Researcher: The target is the HTH-type DNA-binding transcriptional activator EutR, from Gammaproteobacteria.

Target sequence: MLAMGTMLEEAQPMVSAESVSHQSYRRLLAQAREYVLENSAEPLTVLDLCQQLYVSRRTLQNAFHAILGIGPNAWLKRIRLNAVRRELISPWSERETVKEAAMQWGFWHLGQFATDYQQLFAEKPSMTLHHRLRQWV

Starting minibinder: MKKPYKILERIIEIMEKYIEEGDFDWDSFIDSLEEEFDDPDSLFQIYNILMDIFEEGGFGGDFDDFFDSDDEEDFKRFLKYMKKYLEELKEE

Folding the sequences together gives this model.
Amino acid sequence: MLAMGTMLEEAQPMVSAESVSHQSYRRLLAQAREYVLENSAEPLTVLDLCQQLYVSRRTLQNAFHAILGIGPNAWLKRIRLNAVRRELISPWSERETVKEAAMQWGFWHLGQFATDYQQLFAEKPSMTLHHRLRQWV
Amino acid sequence: MKKPYKILERIIEIMEKYIEEGDFDWDSFIDSLEEEFDDPDSLFQIYNILMDIFEEGGFGGDFDDFFDSDDEEDFKRFLKYMKKYLEELKEE
Repeated sequence: MLAMGTMLEEAQPMVSAESVSHQSYRRLLAQAREYVLENSAEPLTVLDLCQQLYVSRRTLQNAFHAILGIGPNAWLKRIRLNAVRRELISPWSERETVKEAAMQWGFWHLGQFATDYQQLFAEKPSMTLHHRLRQWV
Repeated sequence: MKKPYKILERIIEIMEKYIEEGDFDWDSFIDSLEEEFDDPDSLFQIYNILMDIFEEGGFGGDFDDFFDSDDEEDFKRFLKYMKKYLEELKEE
């Protein structure tokens, strides 16, 4: 009795539930990216994102994993690593050591930081700083 | 100026209470931290500390997936590495 009605409903929806979820998640990530860009000088947390975007930690986590394959904390860490690199490259930075730049962005465990930095940038943070200093000699 | 070891000492106290009460819900533990530490600088330090401990402790997978943990051994192992991290923070 319901076979034709069920098939018509399946054909009628604009998107499947999974497709609607992905569209919502992509919008959420776009909003998160925009917020981070507008606040790029500030160290942000997952709680900051949740409050700004009006979503729970679990919703944010689900969106990030579905779209990026990484979680929001891992994503924010990459942003912090990029911020440290910008410090190390800039001739106007007040941070004269790798330690100072890393600690500004919440990396106090320098061994782990150096490993993560090299994994992301294929270059040791000390080498990044060395290139800046040679540029100004 | 902040005192990361003081923050970590308090996190350890809160986690010890969770373990003593048999409450192995990671999401609830994080809620307690966010309620206790409502200033942005402390919360930033907390998230960074927890992430470092997760990676050093060899839990595998993604720190963000750890939010679904309700495993007593995960809590105890995490506590072990928090205490190790505390010793490192007290180095001068």

Modeller: All structures and binding effects here are computed, not measured.

Researcher: The first design swaps binder Phe44 to Leu and Glu55 to Ile. Phe44 rests against target Pro43, Thr45, Arg80, Trp105 and Gly106; Glu55 salt-bridges target Lys77, near Asp116.

Modeller: Affinity is expected to stay about the same, so the starting binder remains our template. Leucine loses target Trp105, and isoleucine gives up both the bridge and the repulsion from Asp116. Gains and losses may cancel.

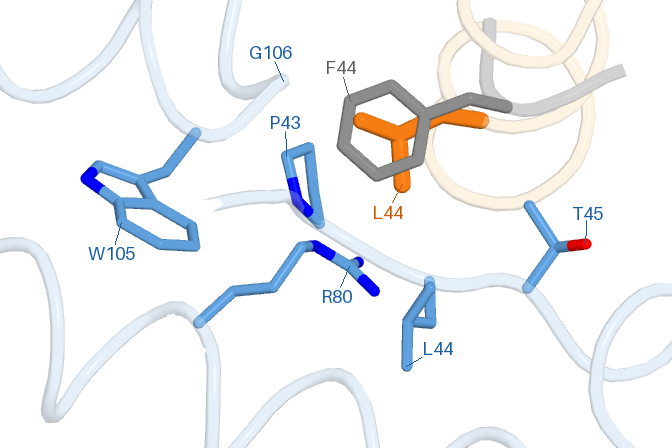
Phe44 to Leu near target Pro43, Arg80 and Trp105, with the old side chain gray, the new orange and the target blue. In every panel, a dashed line is a polar contact in that particular model; the text goes by what most predictions agree on, which may be fewer bonds.

Researcher: What about Ile30 to Pro, in helix 2, where isoleucine leans on target Arg57?

Modeller: That is expected to reduce affinity sharply. No reliable binding arrangement emerges; proline probably distorts the helix, whose acidic residues hold Arg57.

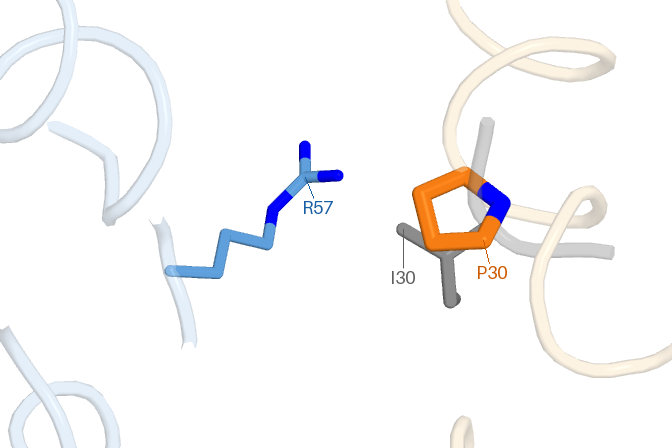
Ile30 to Pro beside target Arg57.

Researcher: And Asp62 to Val? This loop aspartate hydrogen-bonds to target His65 and the Gly71 backbone.

Modeller: Reduced affinity is expected. The binder's placement becomes uncertain, perhaps because valine's side chain cannot form those bonds.

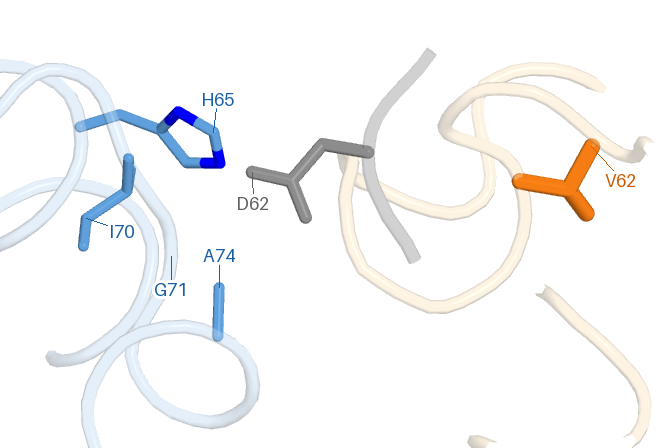
Asp62 to Val, overlaid on the template's pose, near target His65 and Gly71.

Researcher: Next come Met51 to Gln and Asp65 to Asn. Met51 touches target Asn73 and Lys77; Asp65 hydrogen-bonds to target Gln61 and His65.

Modeller: Together they are expected to enhance affinity, and this becomes the template. Gln51 keeps its contacts and adds a hydrogen bond to the target's Asn73 backbone, while Asn65 holds His65 but releases Gln61. The added bond may help, though neither swap is isolated.

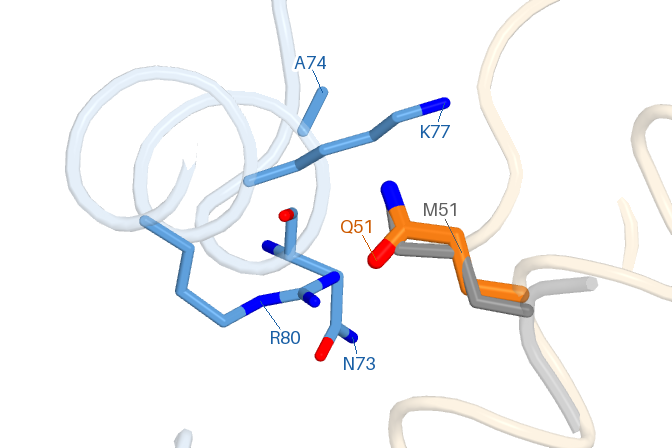
Met51 to Gln near target Asn73 and Lys77.

Researcher: How does Phe63 to Met fare? The ring, in helix 4, lies against target Asn73.

Modeller: It is expected to enhance affinity and is kept. Methionine only grazes Asn73, but binder Tyr47 now contacts that residue, and binder Gln51 shifts its bond to the Asn73 side chain. Removing the ring may let these neighbours settle.

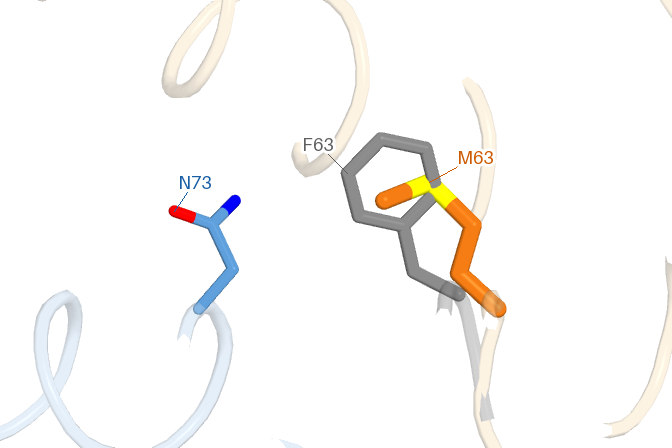
Phe63 to Met beside target Asn73.

Researcher: Consider Glu56 to Leu with Tyr85 to His. Glu56 brushes target His109 and Gln112, and Tyr85 rests on His109.

Modeller: The pair is expected to reduce affinity. His85 hydrogen-bonds to His109, but Leu56 finds no lasting partner, and binder Tyr47 and Gln51 lose their bonds to target Asn73. Those losses may outweigh the gain.

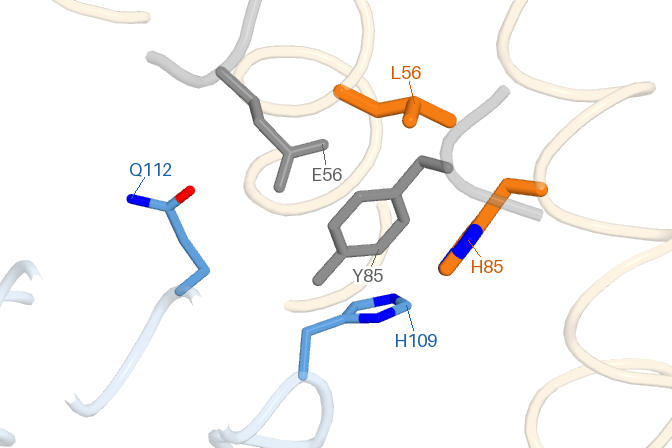
Tyr85 to His and Glu56 to Leu near target His109 and Gln112.

Researcher: What of Gln45 to Asn, in helix 3, against target Trp108?

Modeller: Enhanced affinity is expected, so the template takes it. The shorter amide keeps the contact and adds a hydrogen bond to Trp108, suggesting that its reach suits the indole better. Binder Asp64 also gains a bond to target Asn73, while binder Tyr47 loses its own.

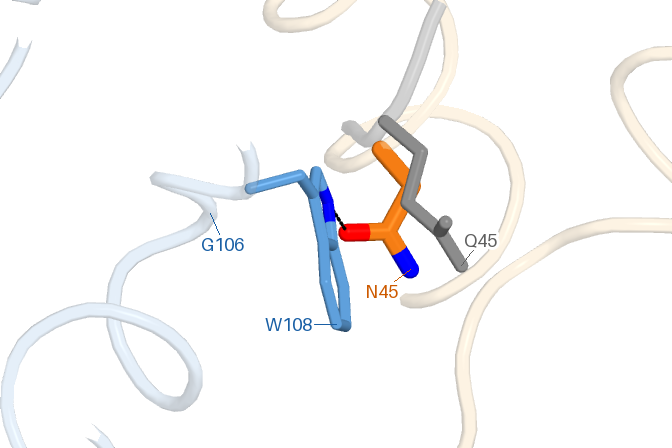
Gln45 to Asn near target Gly106 and Trp108.

Researcher: And Lys3 to Leu? This loop lysine only skims target Trp108.

Modeller: The swap is expected to reduce affinity greatly, leaving no dependable model of the complex. So faint a contact doesn't explain it.

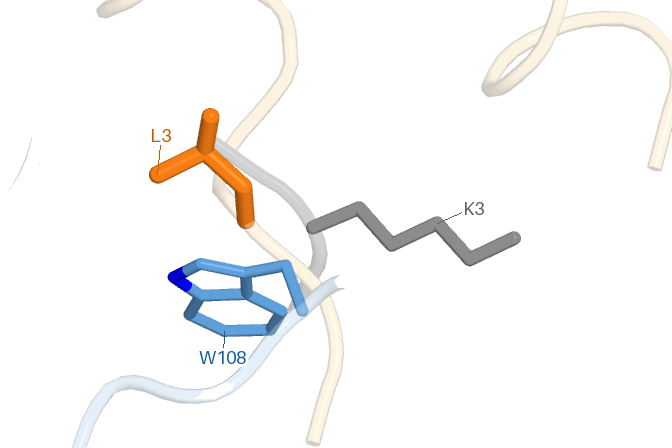
Lys3 to Leu, overlaid on the template's pose, beside target Trp108.

Researcher: In helix 5, take Glu88 to Tyr and Leu89 to His. Glu88 hydrogen-bonds to target His109, and Leu89 touches target Trp108.

Modeller: A large reduction in affinity is expected. Both replacements still touch their partners, but the hydrogen bond disappears. That loss could be responsible, as could putting polar histidine in place of leucine against the indole.

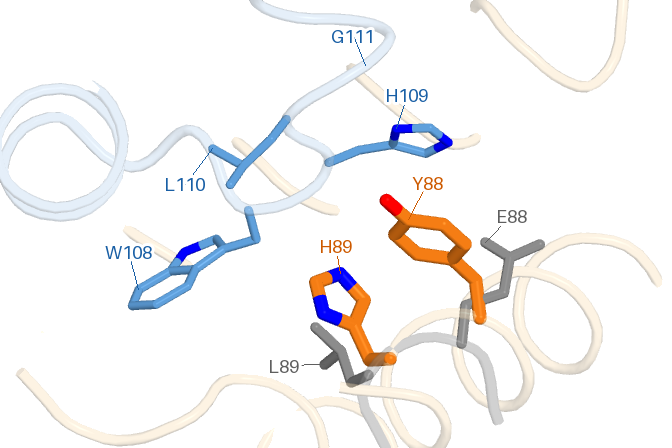
Glu88 to Tyr and Leu89 to His near target Trp108 and His109.

Researcher: What about Lys2 to Tyr with Glu34 to Pro? Lys2 grazes target Trp108; Glu34 touches target Leu47 and salt-bridges Arg57.

Modeller: They are expected to reduce affinity steeply, and the binder cannot be placed with confidence. Proline removes the charge and may disrupt helix 2, though tyrosine could contribute.

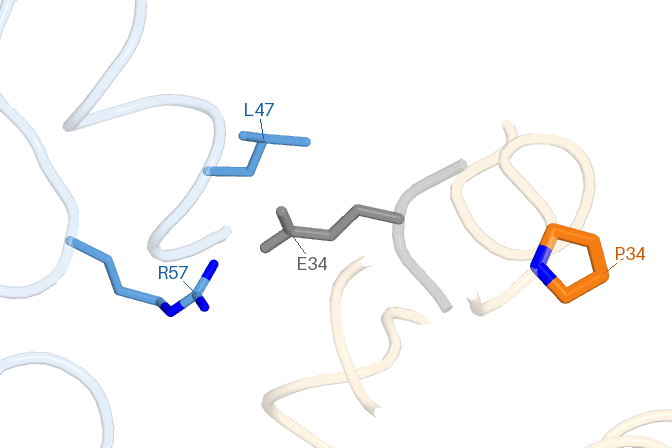
Glu34 to Pro, overlaid on the template's pose, near target Leu47 and Arg57.

Researcher: Next is Tyr47 to Glu, in helix 3, where tyrosine covers target Thr45 and Val46.

Modeller: This is expected to reduce affinity. Glutamate keeps those contacts and hydrogen-bonds to the target backbone at Val46 and Leu47, while binder Asp64 loses its bond to target Asn73. Partly burying a charge may cost more than the new bonds repay.

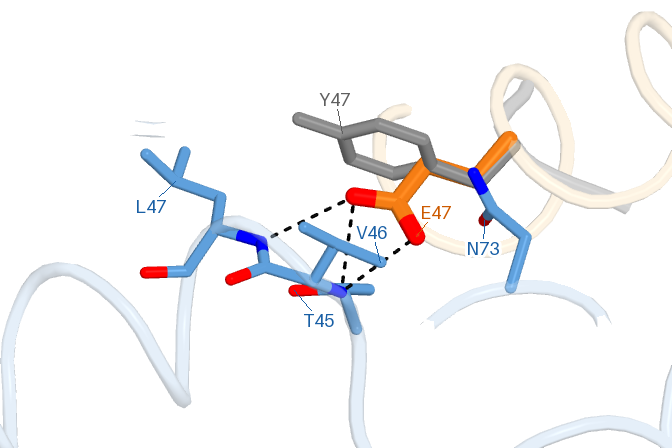
Tyr47 to Glu near target Thr45, Val46 and Leu47.

Researcher: And Glu34 to Asp alone, where glutamate meets target Leu47 and Arg57?

Modeller: Greatly reduced affinity is expected, with no trustworthy pose. Since the charge is unchanged, glutamate's reach or its greater preference for helices probably matters.

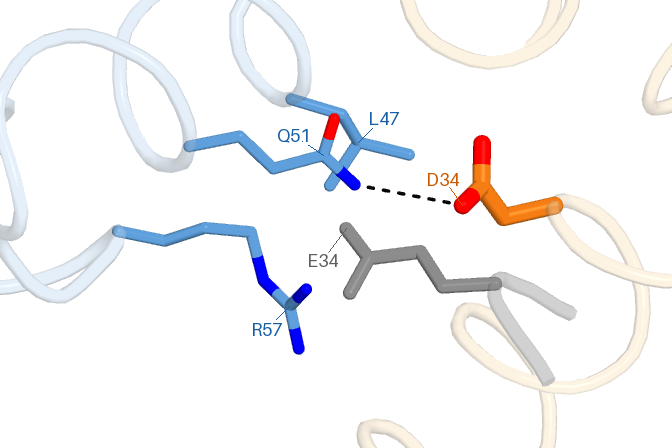
Glu34 to Asp near target Leu47 and Arg57.

Researcher: Another design combines Pro4 to Val, Ile49 to Gln and Tyr85 to Gln. Pro4 and Ile49 touch target Trp108, and Tyr85 touches target His109.

Modeller: The combination is expected to reduce affinity severely. Its contacts are too uncertain to read. Packing around those target rings may suffer, but no single swap can be blamed.

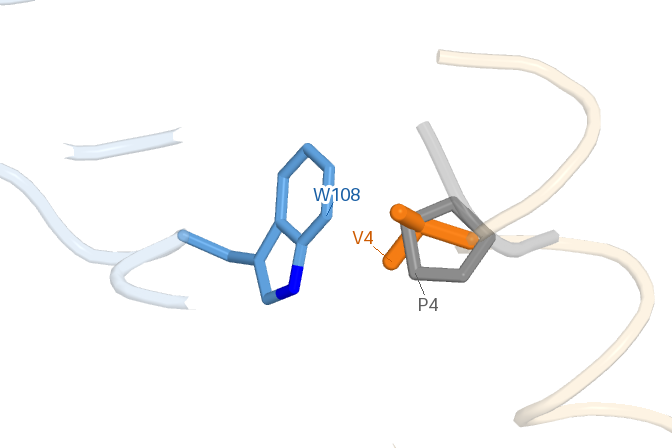
Pro4 to Val, overlaid on the template's pose, beside target Trp108.

Researcher: How about Asp62 to Glu? Here the aspartate touches target His65 and bonds to the Gly71 backbone.

Modeller: Lengthening it is expected to reduce affinity. Glutamate keeps the backbone bond but trades His65 for target Ile70. Taken with valine, this suggests a need for a short polar side chain.

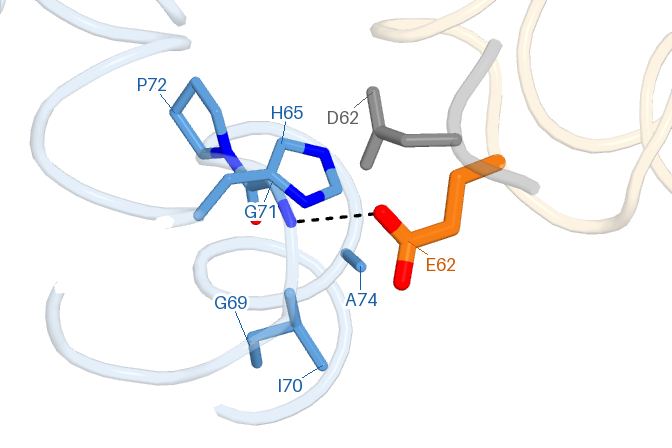
Asp62 to Glu near target His65, Ile70 and Gly71.

Researcher: And Glu55 to Asp? This helix 3 glutamate bridges to target Lys77, close to the target's negative Asp116.

Modeller: Shortening it is expected to enhance affinity, and the swap joins the template. Aspartate keeps the bridge, which isoleucine could not, while apparently easing the repulsion. Binder Tyr47 and Gln51 also regain bonds to target Asn73.

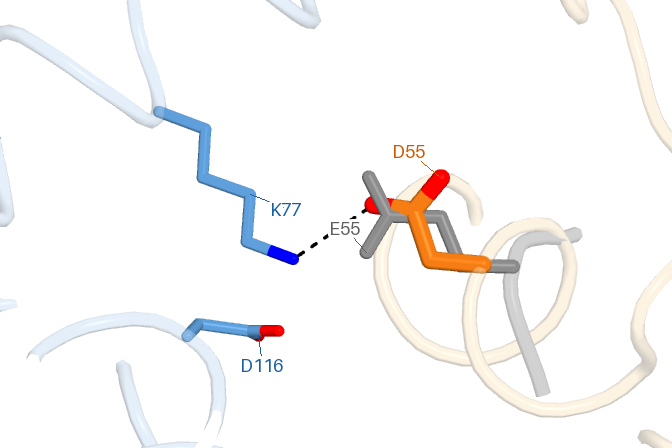
Glu55 to Asp near target Lys77 and Asp116.

Researcher: What happens with Lys2 to Tyr and Asp68 to Phe? Both are in loops, Lys2 brushing target Trp108 and Asp68 salt-bridging target Arg58.

Modeller: They are expected to reduce affinity markedly. Tyr2 has no stable contact, and Phe68 lies against target Arg58 and Gln61 without the bridge. Binder Asp27 loses its Arg58 bridge too, so lost charge pairing is a plausible cause, though Tyr2 may share the blame.

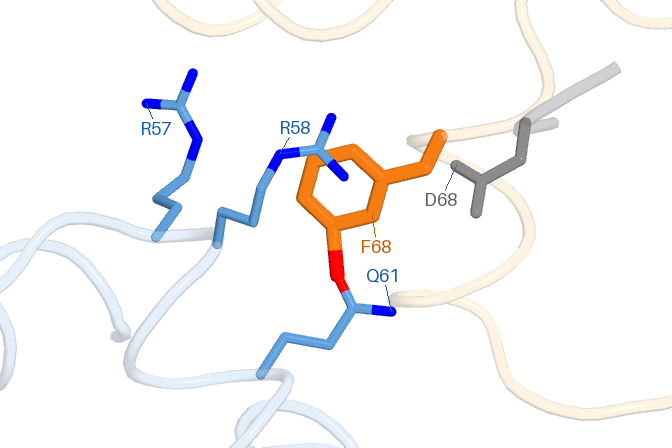
Asp68 to Phe near target Arg58 and Gln61.

Researcher: Now take Pro40 to Lys, Phe44 to Trp and Glu56 to Ala, all in helix 3. Pro40 has no steady partner, Phe44 touches target Pro43, Thr45, Arg80 and Trp105, and Glu56 bonds to target His109 and touches Gln112.

Modeller: These are expected to enhance affinity and are carried forward. Lys40 touches target Pro43 and salt-bridges Asp48, Trp44 extends the ring's contacts to target Gly106, and Ala56 retains only Gln112. The new bridge and broader ring may both help, but their effects can't be separated.

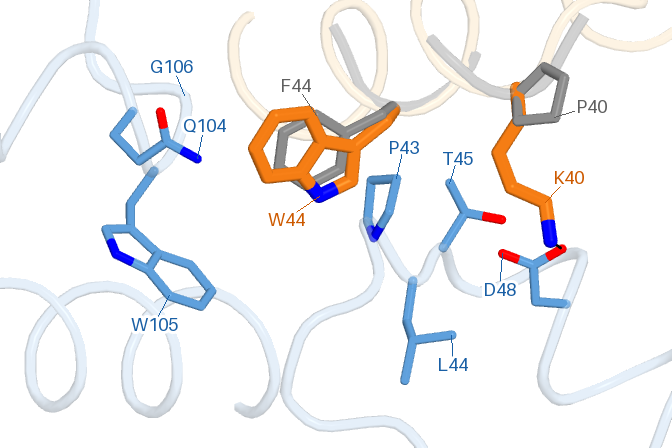
Phe44 to Trp and Pro40 to Lys near target Pro43, Asp48 and Trp105.

Researcher: Which design is best overall?

Modeller: That one, which is expected to enhance affinity greatly over the start and has a confidently predicted interface. It carries Pro40 to Lys, Phe44 to Trp, Gln45 to Asn, Met51 to Gln, Glu55 to Asp, Glu56 to Ala, Phe63 to Met and Asp65 to Asn.

Final sequence: MKKPYKILERIIEIMEKYIEEGDFDWDSFIDSLEEEFDDKDSLWNIYNILQDIFDAGGFGGDMDNFFDSDDEEDFKRFLKYMKKYLEELKEE

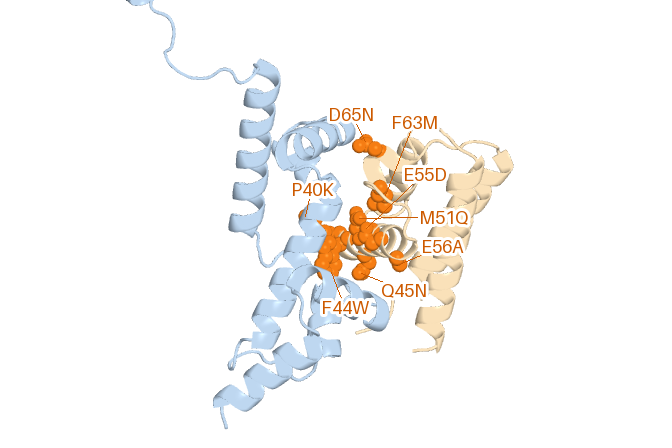
The final complex, with the target pale blue, the binder pale orange and changed side chains as orange spheres.

Researcher: What does this target want from a binder?

Modeller: The predictions favor acidic side chains facing its basic ones: binder Asp27, Asp31 and Glu34 at target Arg57, binder Asp68 at Arg58, and binder Asp55 at Lys77. Length matters too, with glutamate preferred at 34 and aspartate at 55 and 62, although Asp55 ends up near target Asp116 again.

They also favor aromatic rings at binder positions 44 and 47 around target Thr45, a short amide at 45 against target Trp108, and methionine over phenylalanine at 63. Support for binder Lys40 and Gln51, and for keeping Pro4, Tyr85, Glu88 and Leu89 around target Trp108 and His109, comes only from combined swaps.

They argue against prolines in helix 2, a negative charge at binder position 47, and hydrophobic replacements for binder Lys3, Asp62 and probably Asp68.